# Fitting an antibody to a GAF domain, side chain by side chain

How does an antibody cover a surface where greasy and charged side chains sit shoulder to shoulder? Burying a leucine is favorable, but burying the glutamate beside it costs energy unless something replaces the water it loses. That is the problem at this site on a GAF domain-containing protein from Planctobacterium marinum, a patchwork of helices, strands and loops.

Target sequence: MDPLFKLNTCLTNPDLSGQQKLEMVCATVHKLIPGADRVSLWLFNESKSQVSSLICFDATSKSWCDQITLRREDFGIYFDAILNREFVDAPDAATHPDTKCFNESYFTPLNIQSLLDYILHRNFEPQGILCCESVGRQVHWSEEDKQTLKKIARSCSFFFNLSTN

Starting antibody Fv: VH: QVQLKQSGPGLVQPSQSLSITCTVSGFSLTSYGVHWVRQSPGKGLEWLGVIWGGGSTIYNTPFTSRLSINKDNSKSQVFFKMNSLQSNDTAIYYCARSFSNELSYLDYWGQGTLVTVSA VL: DILLTQSPVILSVSPGERVSFSCRASQSVTVLLHWYQQRTNGSPRLLIKYAWLEEDGIPSRFSGSGSGTDFTLSINSVESEDIADYYCQQSRSAPLTFGAGTKLELK

Co-folded model of the target and the binder:
Amino acid sequence: MDPLFKLNTCLTNPDLSGQQKLEMVCATVHKLIPGADRVSLWLFNESKSQVSSLICFDATSKSWCDQITLRREDFGIYFDAILNREFVDAPDAATHPDTKCFNESYFTPLNIQSLLDYILHRNFEPQGILCCESVGRQVHWSEEDKQTLKKIARSCSFFFNLSTN
Amino acid sequence: QVQLKQSGPGLVQPSQSLSITCTVSGFSLTSYGVHWVRQSPGKGLEWLGVIWGGGSTIYNTPFTSRLSINKDNSKSQVFFKMNSLQSNDTAIYYCARSFSNELSYLDYWGQGTLVTVSA
Amino acid sequence: DILLTQSPVILSVSPGERVSFSCRASQSVTVLLHWYQQRTNGSPRLLIKYAWLEEDGIPSRFSGSGSGTDFTLSINSVESEDIADYYCQQSRSAPLTFGAGTKLELK
Repeated sequence: MDPLFKLNTCLTNPDLSGQQKLEMVCATVHKLIPGADRVSLWLFNESKSQVSSLICFDATSKSWCDQITLRREDFGIYFDAILNREFVDAPDAATHPDTKCFNESYFTPLNIQSLLDYILHRNFEPQGILCCESVGRQVHWSEEDKQTLKKIARSCSFFFNLSTN
Repeated sequence: QVQLKQSGPGLVQPSQSLSITCTVSGFSLTSYGVHWVRQSPGKGLEWLGVIWGGGSTIYNTPFTSRLSINKDNSKSQVFFKMNSLQSNDTAIYYCARSFSNELSYLDYWGQGTLVTVSA
Repeated sequence: DILLTQSPVILSVSPGERVSFSCRASQSVTVLLHWYQQRTNGSPRLLIKYAWLEEDGIPSRFSGSGSGTDFTLSINSVESEDIADYYCQQSRSAPLTFGAGTKLELK
């Protein structure tokens, strides 16, 4: 059975909690994309001046990470990149011009080597980010990996009224 | 690496209390639920209750009067206590982790503690 | 409480055969049904979560399907290491409940 079809069926199910849906997204990304050691979903505030994690799964520790808020004033180059280009493909995240700003505070402490992020939309506006990261090794994301993550990001955009409570 | 290791006695006299300590490693008790499940020939796998990351508990209705689950987050220990044991409480008792602070699957299980209540 | 009925009680198969385990819920659990393997003298081991989502490290020969009340665990080519008891568990509502299990044995 196609995992993407099953995921979409679950994401539209009103009997599942928002937490369960977010967990299924993270598990599906980790399963389908080689090197997706960390998978997280992030939500922008209304002004797009900061982004806060909704959920973060770290497969290397089999654990969910604490909520983090990132401010645009600290990471403006990344914010501009993801908001304008709608994705960031950084096989060498430490040197990538759009992501190297994260080196000291985020990549180095967590040993993150590669990053693949896609924007999440609602009503033609950026709403959040689906983030996929490797730990301890560099990953060159294949075209298939990028298309898979993009499809999942579009499915999540269908649901991301979950955190406006 | 996620592990749950259990201690506790093997033999219990009728009407006495059972205490089992589940010591966890590889995750924080503040973020996960720890459940208790027992397994017996007569009733199979039977859920007893859960302690959530924030410390709240849910007990299975038949056990509410005699079951207590507590924890010490700093020691990474969950404490199971059940009073007034009878012979039909003979079972293997497990602690198991839930993935989130909601009812879910149980992804890691302790090794089990065989508890025999003498007749 | 939600009752889970597993069938058959025992499956006897030859190595390499496909086998299926059935779990039926007394009321809809949506996809909140999970499968475990338990070998002799071992603890339960999570195989499948949310009816169809394979746990990390589980051999690809295992798969799950179903929603609502009817669920199936399948092994597409049984190996000797698959000799075990298999249990379904629902998480739709407290109390969590388990099926009585299906024993897999080799002929």

All structures and shifts in binding here come from computation, and none has been checked by experiment. Antibody residues are labelled VH or VL and numbered sequentially along each chain; residues without a chain label belong to the target. Each trial is compared with the reference, the best design up to that point.

## Trial 1: VL Tyr50Gly

VL Tyr50Gly is expected to reduce affinity sharply. In CDR-L2, the tyrosine hydrogen-bonds to Glu23 and lies against both Glu23 and Met24 on a target helix. Glycine offers neither a ring to cover that surface nor a hydroxyl for the carboxylate. The variant has no reliable modelled pose, so what happens to the surrounding contacts is unknown.

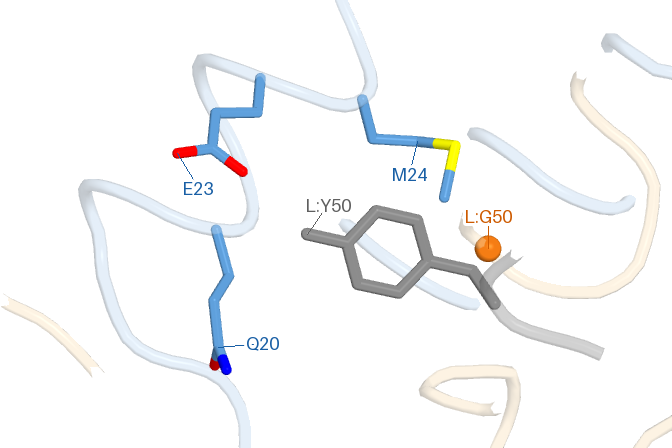
VL Tyr50Gly near Gln20, Glu23 and Met24, with the old side chain in gray, the new in orange and target residues in blue. Throughout, dashed lines are the polar contacts of just the one model drawn; the text goes by what most predictions agree on, which may be fewer bonds.

## Trial 2: VL Leu32Ser

With VL Leu32Ser, expected affinity falls steeply. This CDR-L1 leucine rests on Leu16 in a target loop, a simple hydrophobic pairing. Serine is short and polar, and probably leaves Leu16 poorly covered, though the new complex is too uncertain to inspect.

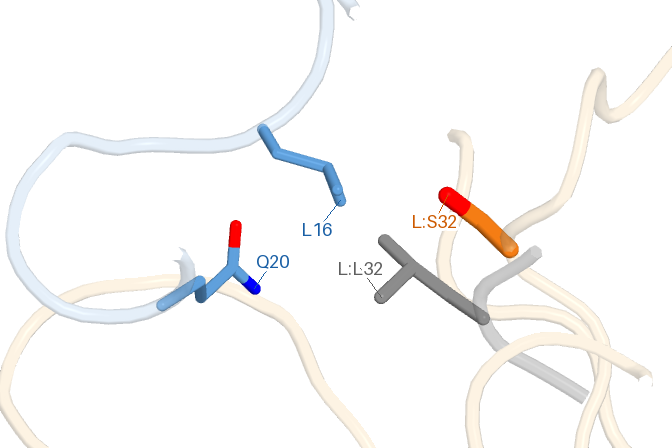
VL Leu32Ser beside the target's Leu16 and Gln20.

## Trial 3: VH Tyr105His

A large reduction in affinity is expected from VH Tyr105His. The CDR-H3 tyrosine leans on Glu23 and hydrogen-bonds to it. Histidine can also donate a hydrogen bond, but its shorter reach may leave the glutamate unserved. No dependable pose emerges to check that idea.

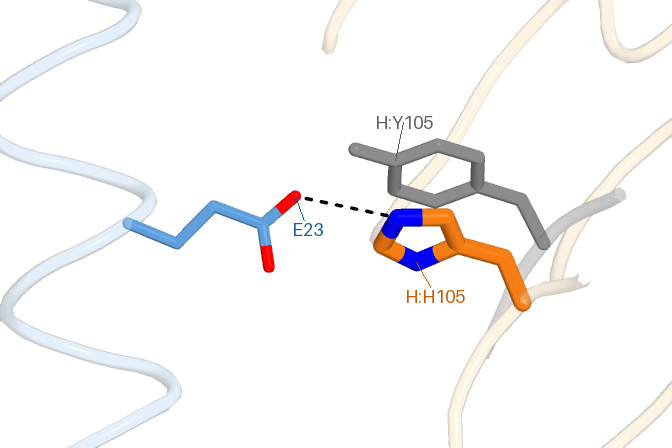
VH Tyr105His and the target's Glu23.

## Trial 4: VH Phe99Ile

VH Phe99Ile is expected to reduce affinity greatly. From CDR-H3, the phenylalanine touches Glu23 and the aromatic strand residues Phe57 and Trp64. Isoleucine is hydrophobic too, but it branches next to the backbone and may be the wrong shape for this space. The variant cannot be placed on the target with confidence.

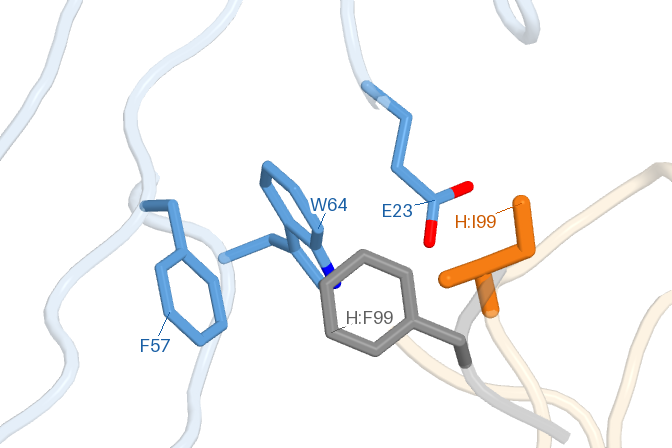
VH Phe99Ile among the target's Glu23, Phe57 and Trp64.

## Trial 5: VH Glu102Tyr

For VH Glu102Tyr, the expectation is much lower affinity. The CDR-H3 glutamate hydrogen-bonds to Ser17 in a target loop. Swapping its flexible carboxylate for a bulky ring could break that bond or crowd the neighbors, and the uncertain model cannot tell these apart.

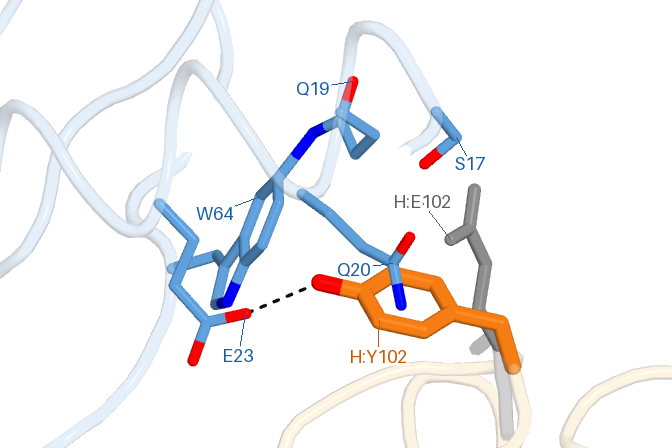
VH Glu102Tyr with the target's Ser17, Gln19, Gln20, Glu23 and Trp64.

## Trial 6: VH Phe99Met

VH Phe99Met is expected to enhance affinity. Methionine keeps the contacts with Phe57 and Trp64, gives up the one with Glu23, and gains a hydrogen bond from its backbone to Trp64. A slim, unbranched chain plausibly settles against the aromatic pair in a way that neither phenylalanine nor isoleucine can, bringing the backbone within reach. This design becomes the reference.

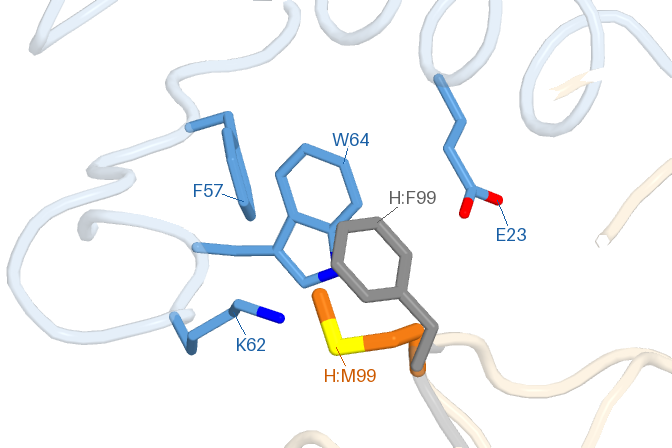
VH Phe99Met with the target's Glu23, Phe57, Lys62 and Trp64.

## Trial 7: VL Thr30Tyr

Expected affinity drops heavily with VL Thr30Tyr. The small CDR-L1 threonine sits against Asp15, on the loop that carries Leu16. Tyrosine may simply be too large here, although without a trustworthy pose that remains a guess. The reference keeps threonine.

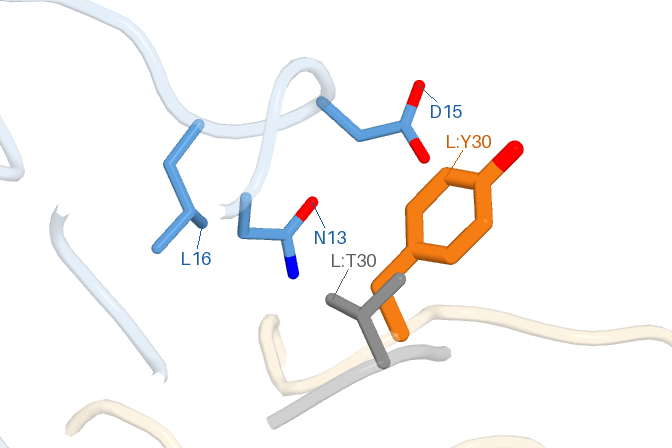
VL Thr30Tyr beside the target's Asn13, Asp15 and Leu16.

## Trial 8: VH Tyr32Asn and VL Thr30Val

Together, VH Tyr32Asn and VL Thr30Val are expected to enhance affinity. The CDR-H1 tyrosine touches Trp64 and hydrogen-bonds to its backbone, whereas asparagine makes no lasting target contact. Valine, about the size of threonine but nonpolar, shifts from Asp15 to Leu16.

Nearby, VL Val31 lets go of Leu16, VL Leu32 picks up Gln20, and VH Met99 reaches Lys62. The valine–leucine pairing makes chemical sense, but neither substitution is tested alone, so the credit cannot be assigned. Both enter the reference.

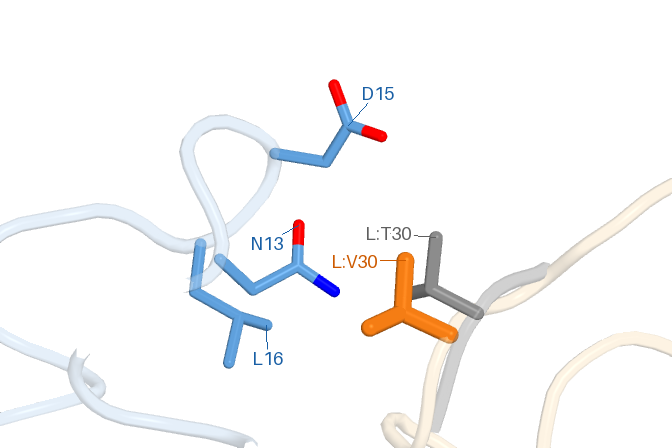
VL Thr30Val beside the target's Asn13, Asp15 and Leu16.

## Trial 9: VH Met99Tyr

VH Met99Tyr is expected to reduce affinity. Methionine lies along Phe57, Lys62, Ser63 and Trp64. Tyrosine keeps Phe57 and Lys62 and adds Glu23 and Ile55, but loses Ser63 and Trp64, backbone hydrogen bond included. VL Val31 also regains Leu16.

Like phenylalanine, this ring touches Glu23 and lacks the backbone bond, which supports the idea that a flexible chain fits better. Methionine stays.

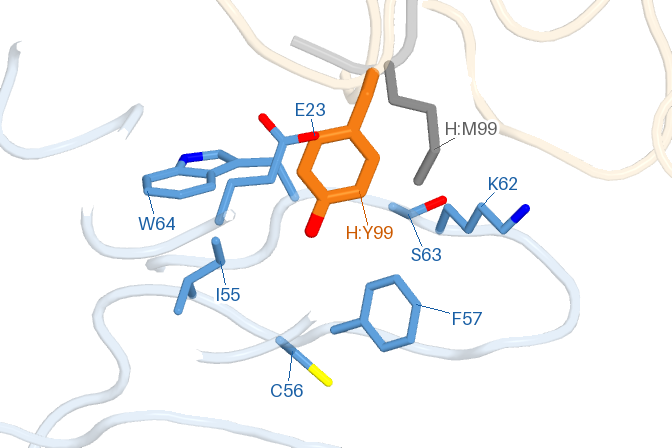
VH Met99Tyr with the target's Glu23, Ile55, Cys56, Phe57, Lys62, Ser63 and Trp64.

## Trial 10: VL Leu53Thr

Lower affinity is expected for VL Leu53Thr. The CDR-L2 leucine covers Ala27 on a target helix; threonine only grazes it, and neighboring VL Trp52 loses Pro3. Because alanine protrudes so little, the antibody probably has to supply the nonpolar reach. Leucine remains in the reference.

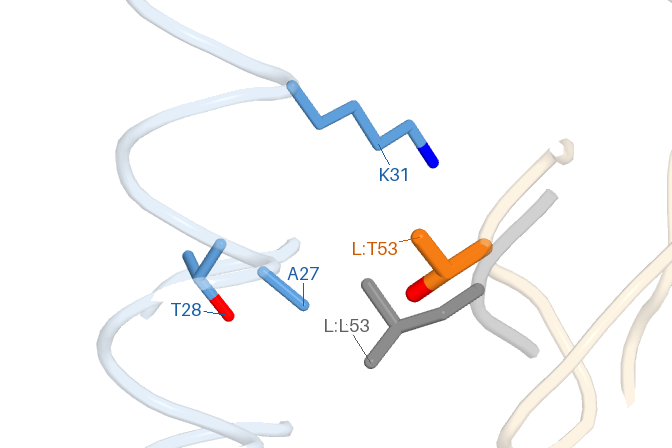
VL Leu53Thr facing the target's Ala27, Thr28 and Lys31.

## Trial 11: VL Leu32Gln and VL Trp52Asp

Combining VL Leu32Gln with VL Trp52Asp is expected to reduce affinity severely. Glutamine still touches Leu16 and turns the Gln20 contact into a hydrogen bond. Aspartate forms a salt bridge with Lys6, but abandons Pro3 and Leu7, which the tryptophan covers. Elsewhere, VL Val31 and the VL Tyr50 backbone engage Lys6, and VL Arg92 meets Asp15.

The new polar bonds apparently fail to repay the lost hydrophobic burial, though either substitution could dominate. Neither is kept.

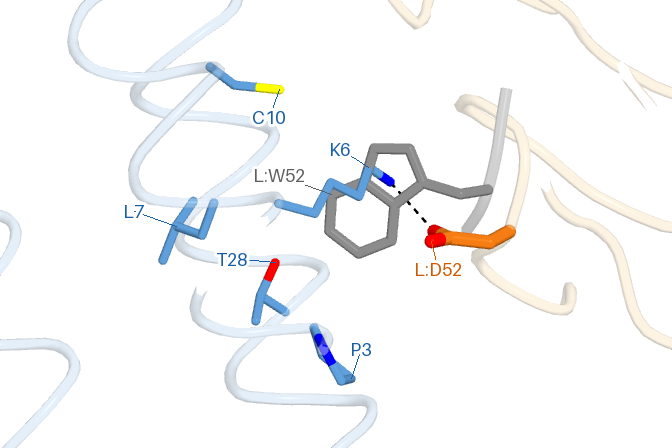
VL Trp52Asp with the target's Pro3, Lys6, Leu7, Cys10 and Thr28.

## Trial 12: VL Asp56Gln

VL Asp56Gln is expected to leave affinity essentially unchanged. The CDR-L2 aspartate rests on His30, hydrogen-bonds to it and forms a salt bridge with Lys62. Glutamine trades all of that for contact with Ala59, while VL Val31 gains Leu16 and VL Leu53 gains Met24. The added packing may offset the losses, or the polar bonds may be worth little in competition with water. The reference retains aspartate.

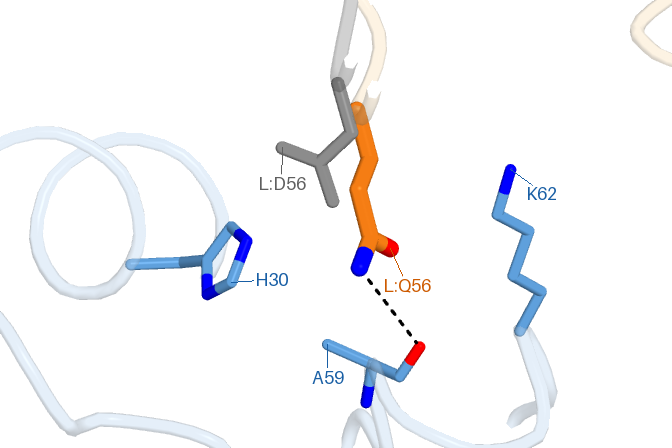
VL Asp56Gln near the target's His30, Ala59 and Lys62.

## Trial 13: VH Ser100Ile

Little change in affinity is expected from VH Ser100Ile. In the reference, this CDR-H3 serine hydrogen-bonds to Glu23. Isoleucine cannot, and instead nestles against Gln19 and Trp64. It looks like an even exchange of a polar bond for nonpolar packing, and serine stays.

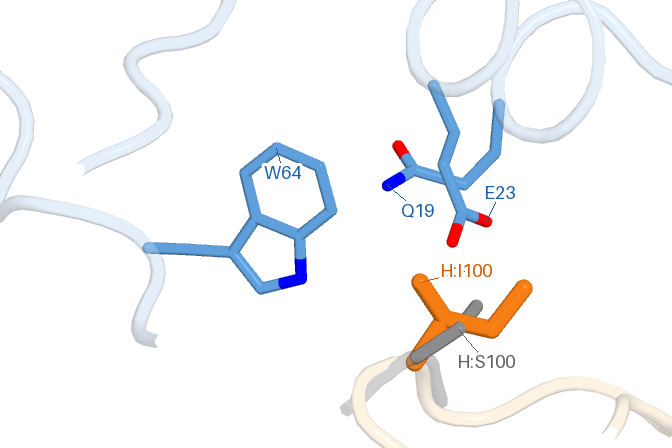
VH Ser100Ile with the target's Gln19, Glu23 and Trp64.

## Trial 14: VH Gly26Lys and VL Leu32Lys

The pair VH Gly26Lys and VL Leu32Lys is expected to reduce affinity substantially. The CDR-H1 glycine only brushes Ser61, and its replacement finds no stable partner. The VL lysine keeps touching Leu16 and hydrogen-bonds to Gln20 and the Asp15 backbone. VL Val30, Val31 and Leu53 gain packing contacts, while VL Asp56 loses its salt bridge to Lys62.

Every polar replacement of VL Leu32 has accompanied a large predicted loss, suggesting that Leu16 prefers a nonpolar neighbor. Here, however, removing glycine could also strain the CDR-H1 backbone. Both substitutions are dropped.

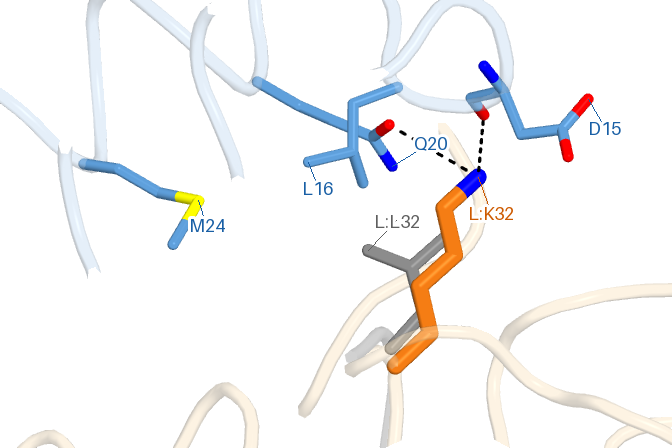
VL Leu32Lys with the target's Asp15, Leu16, Gln20 and Met24.

## Trial 15: VH Tyr108Asp

With VH Tyr108Asp, affinity is expected to rise. The tyrosine, at the end of CDR-H3, hardly reaches Lys62, whereas aspartate forms a salt bridge with it. VH Asp107 now pairs with that lysine too, VL Asp56 releases it, and VL Val31 returns to Leu16.

The cluster of negative charge likely suits Lys62 well enough to outweigh the positive VH Arg97, which also ends up close by. This variant becomes the reference.

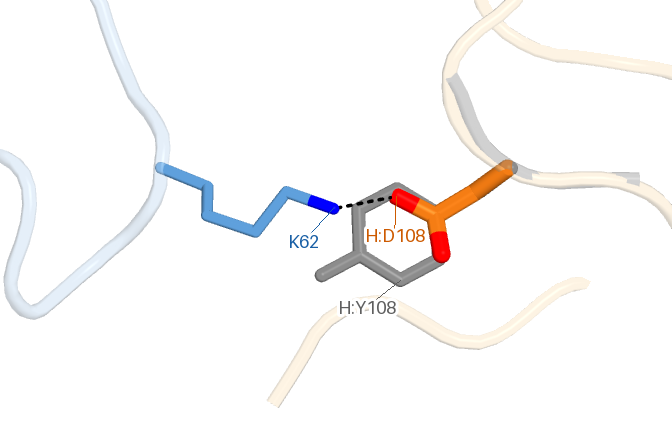
VH Tyr108Asp and the target's Lys62.

## Trial 16: VL Val30Ile and VL Leu53Ala

VL Val30Ile with VL Leu53Ala is expected to reduce affinity by a wide margin. Isoleucine touches Leu16 just as valine does, but alanine loses the leucine's hold on Met24 and Ala27. VL Tyr50 gains Ala27 while losing its hydrogen bond to Glu23, VL Trp52 picks up Thr28 and Lys31, and VL Val31 leaves Leu16.

CDR-L2 seems to rearrange around the missing leucine. That agrees with trial 10, although the isoleucine may share the blame. The reference is unchanged.

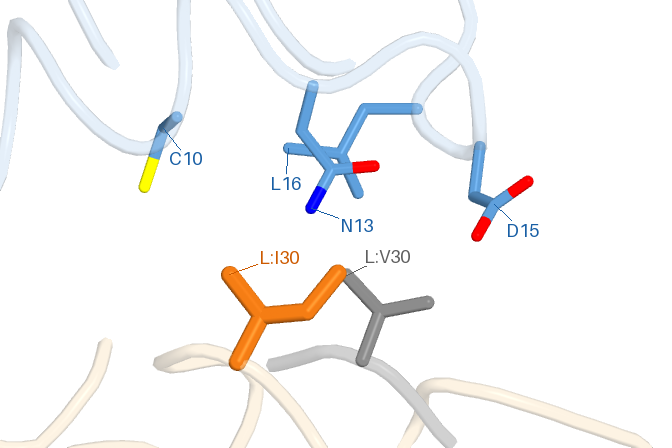
VL Val30Ile with the target's Cys10, Asn13, Asp15 and Leu16.

## The resulting design

The best design overall comes from trial 15 and carries VH Tyr32Asn, VH Phe99Met, VH Tyr108Asp and VL Thr30Val. Its interface is modelled with confidence, and its expected affinity is far above that of the starting antibody.

Final sequence: VH: QVQLKQSGPGLVQPSQSLSITCTVSGFSLTSNGVHWVRQSPGKGLEWLGVIWGGGSTIYNTPFTSRLSINKDNSKSQVFFKMNSLQSNDTAIYYCARSMSNELSYLDDWGQGTLVTVSA VL: DILLTQSPVILSVSPGERVSFSCRASQSVVVLLHWYQQRTNGSPRLLIKYAWLEEDGIPSRFSGSGSGTDFTLSINSVESEDIADYYCQQSRSAPLTFGAGTKLELK

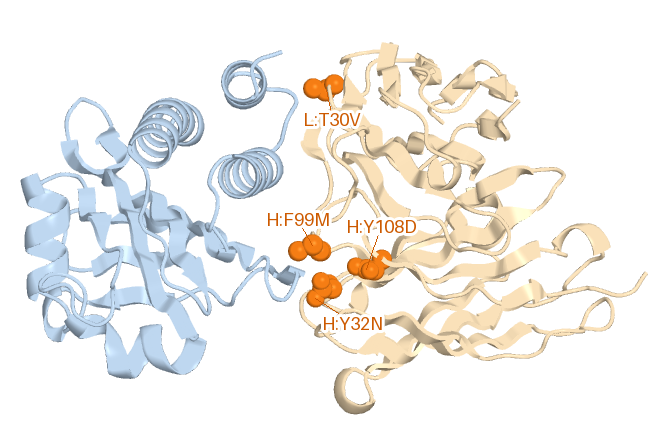
The final complex, with the target in pale blue, the antibody in pale orange and side chains that differ from the start as orange spheres.

## What this target wants

On the strands, the predictions favor flexible methionine at VH 99, lying against Phe57 and Trp64 with a backbone hydrogen bond; rings and isoleucine fare worse. They also favor acidic side chains around Lys62, supplied in the final model by VH Asp107, VH Asp108 and VL Glu55.

At the Leu16 loop, they favor nonpolar cover from VL Val30, Val31 and Leu32, along with VH Glu102 as a partner for Ser17. On the helices, they favor VL Tyr50 to bond with Glu23 and cover Met24, and VL Leu53 to reach Ala27. VL Trp52, over Lys6 and Leu7, looks worth keeping, though it is never changed alone. So does VH Tyr105, even though its Glu23 contact is absent from the final model. VH 100 and VL 56 each tolerate the one alternative tried.

The predictions argue against shrinking VL 50 or VL 53, putting a polar residue at VL 32, or placing tyrosine at VL 30 or VH 102. In these models, a new charge pays off where it replaces a nearly idle side chain beside an opposite charge, while designs that trade hydrophobic cover for extra polar bonds fall behind.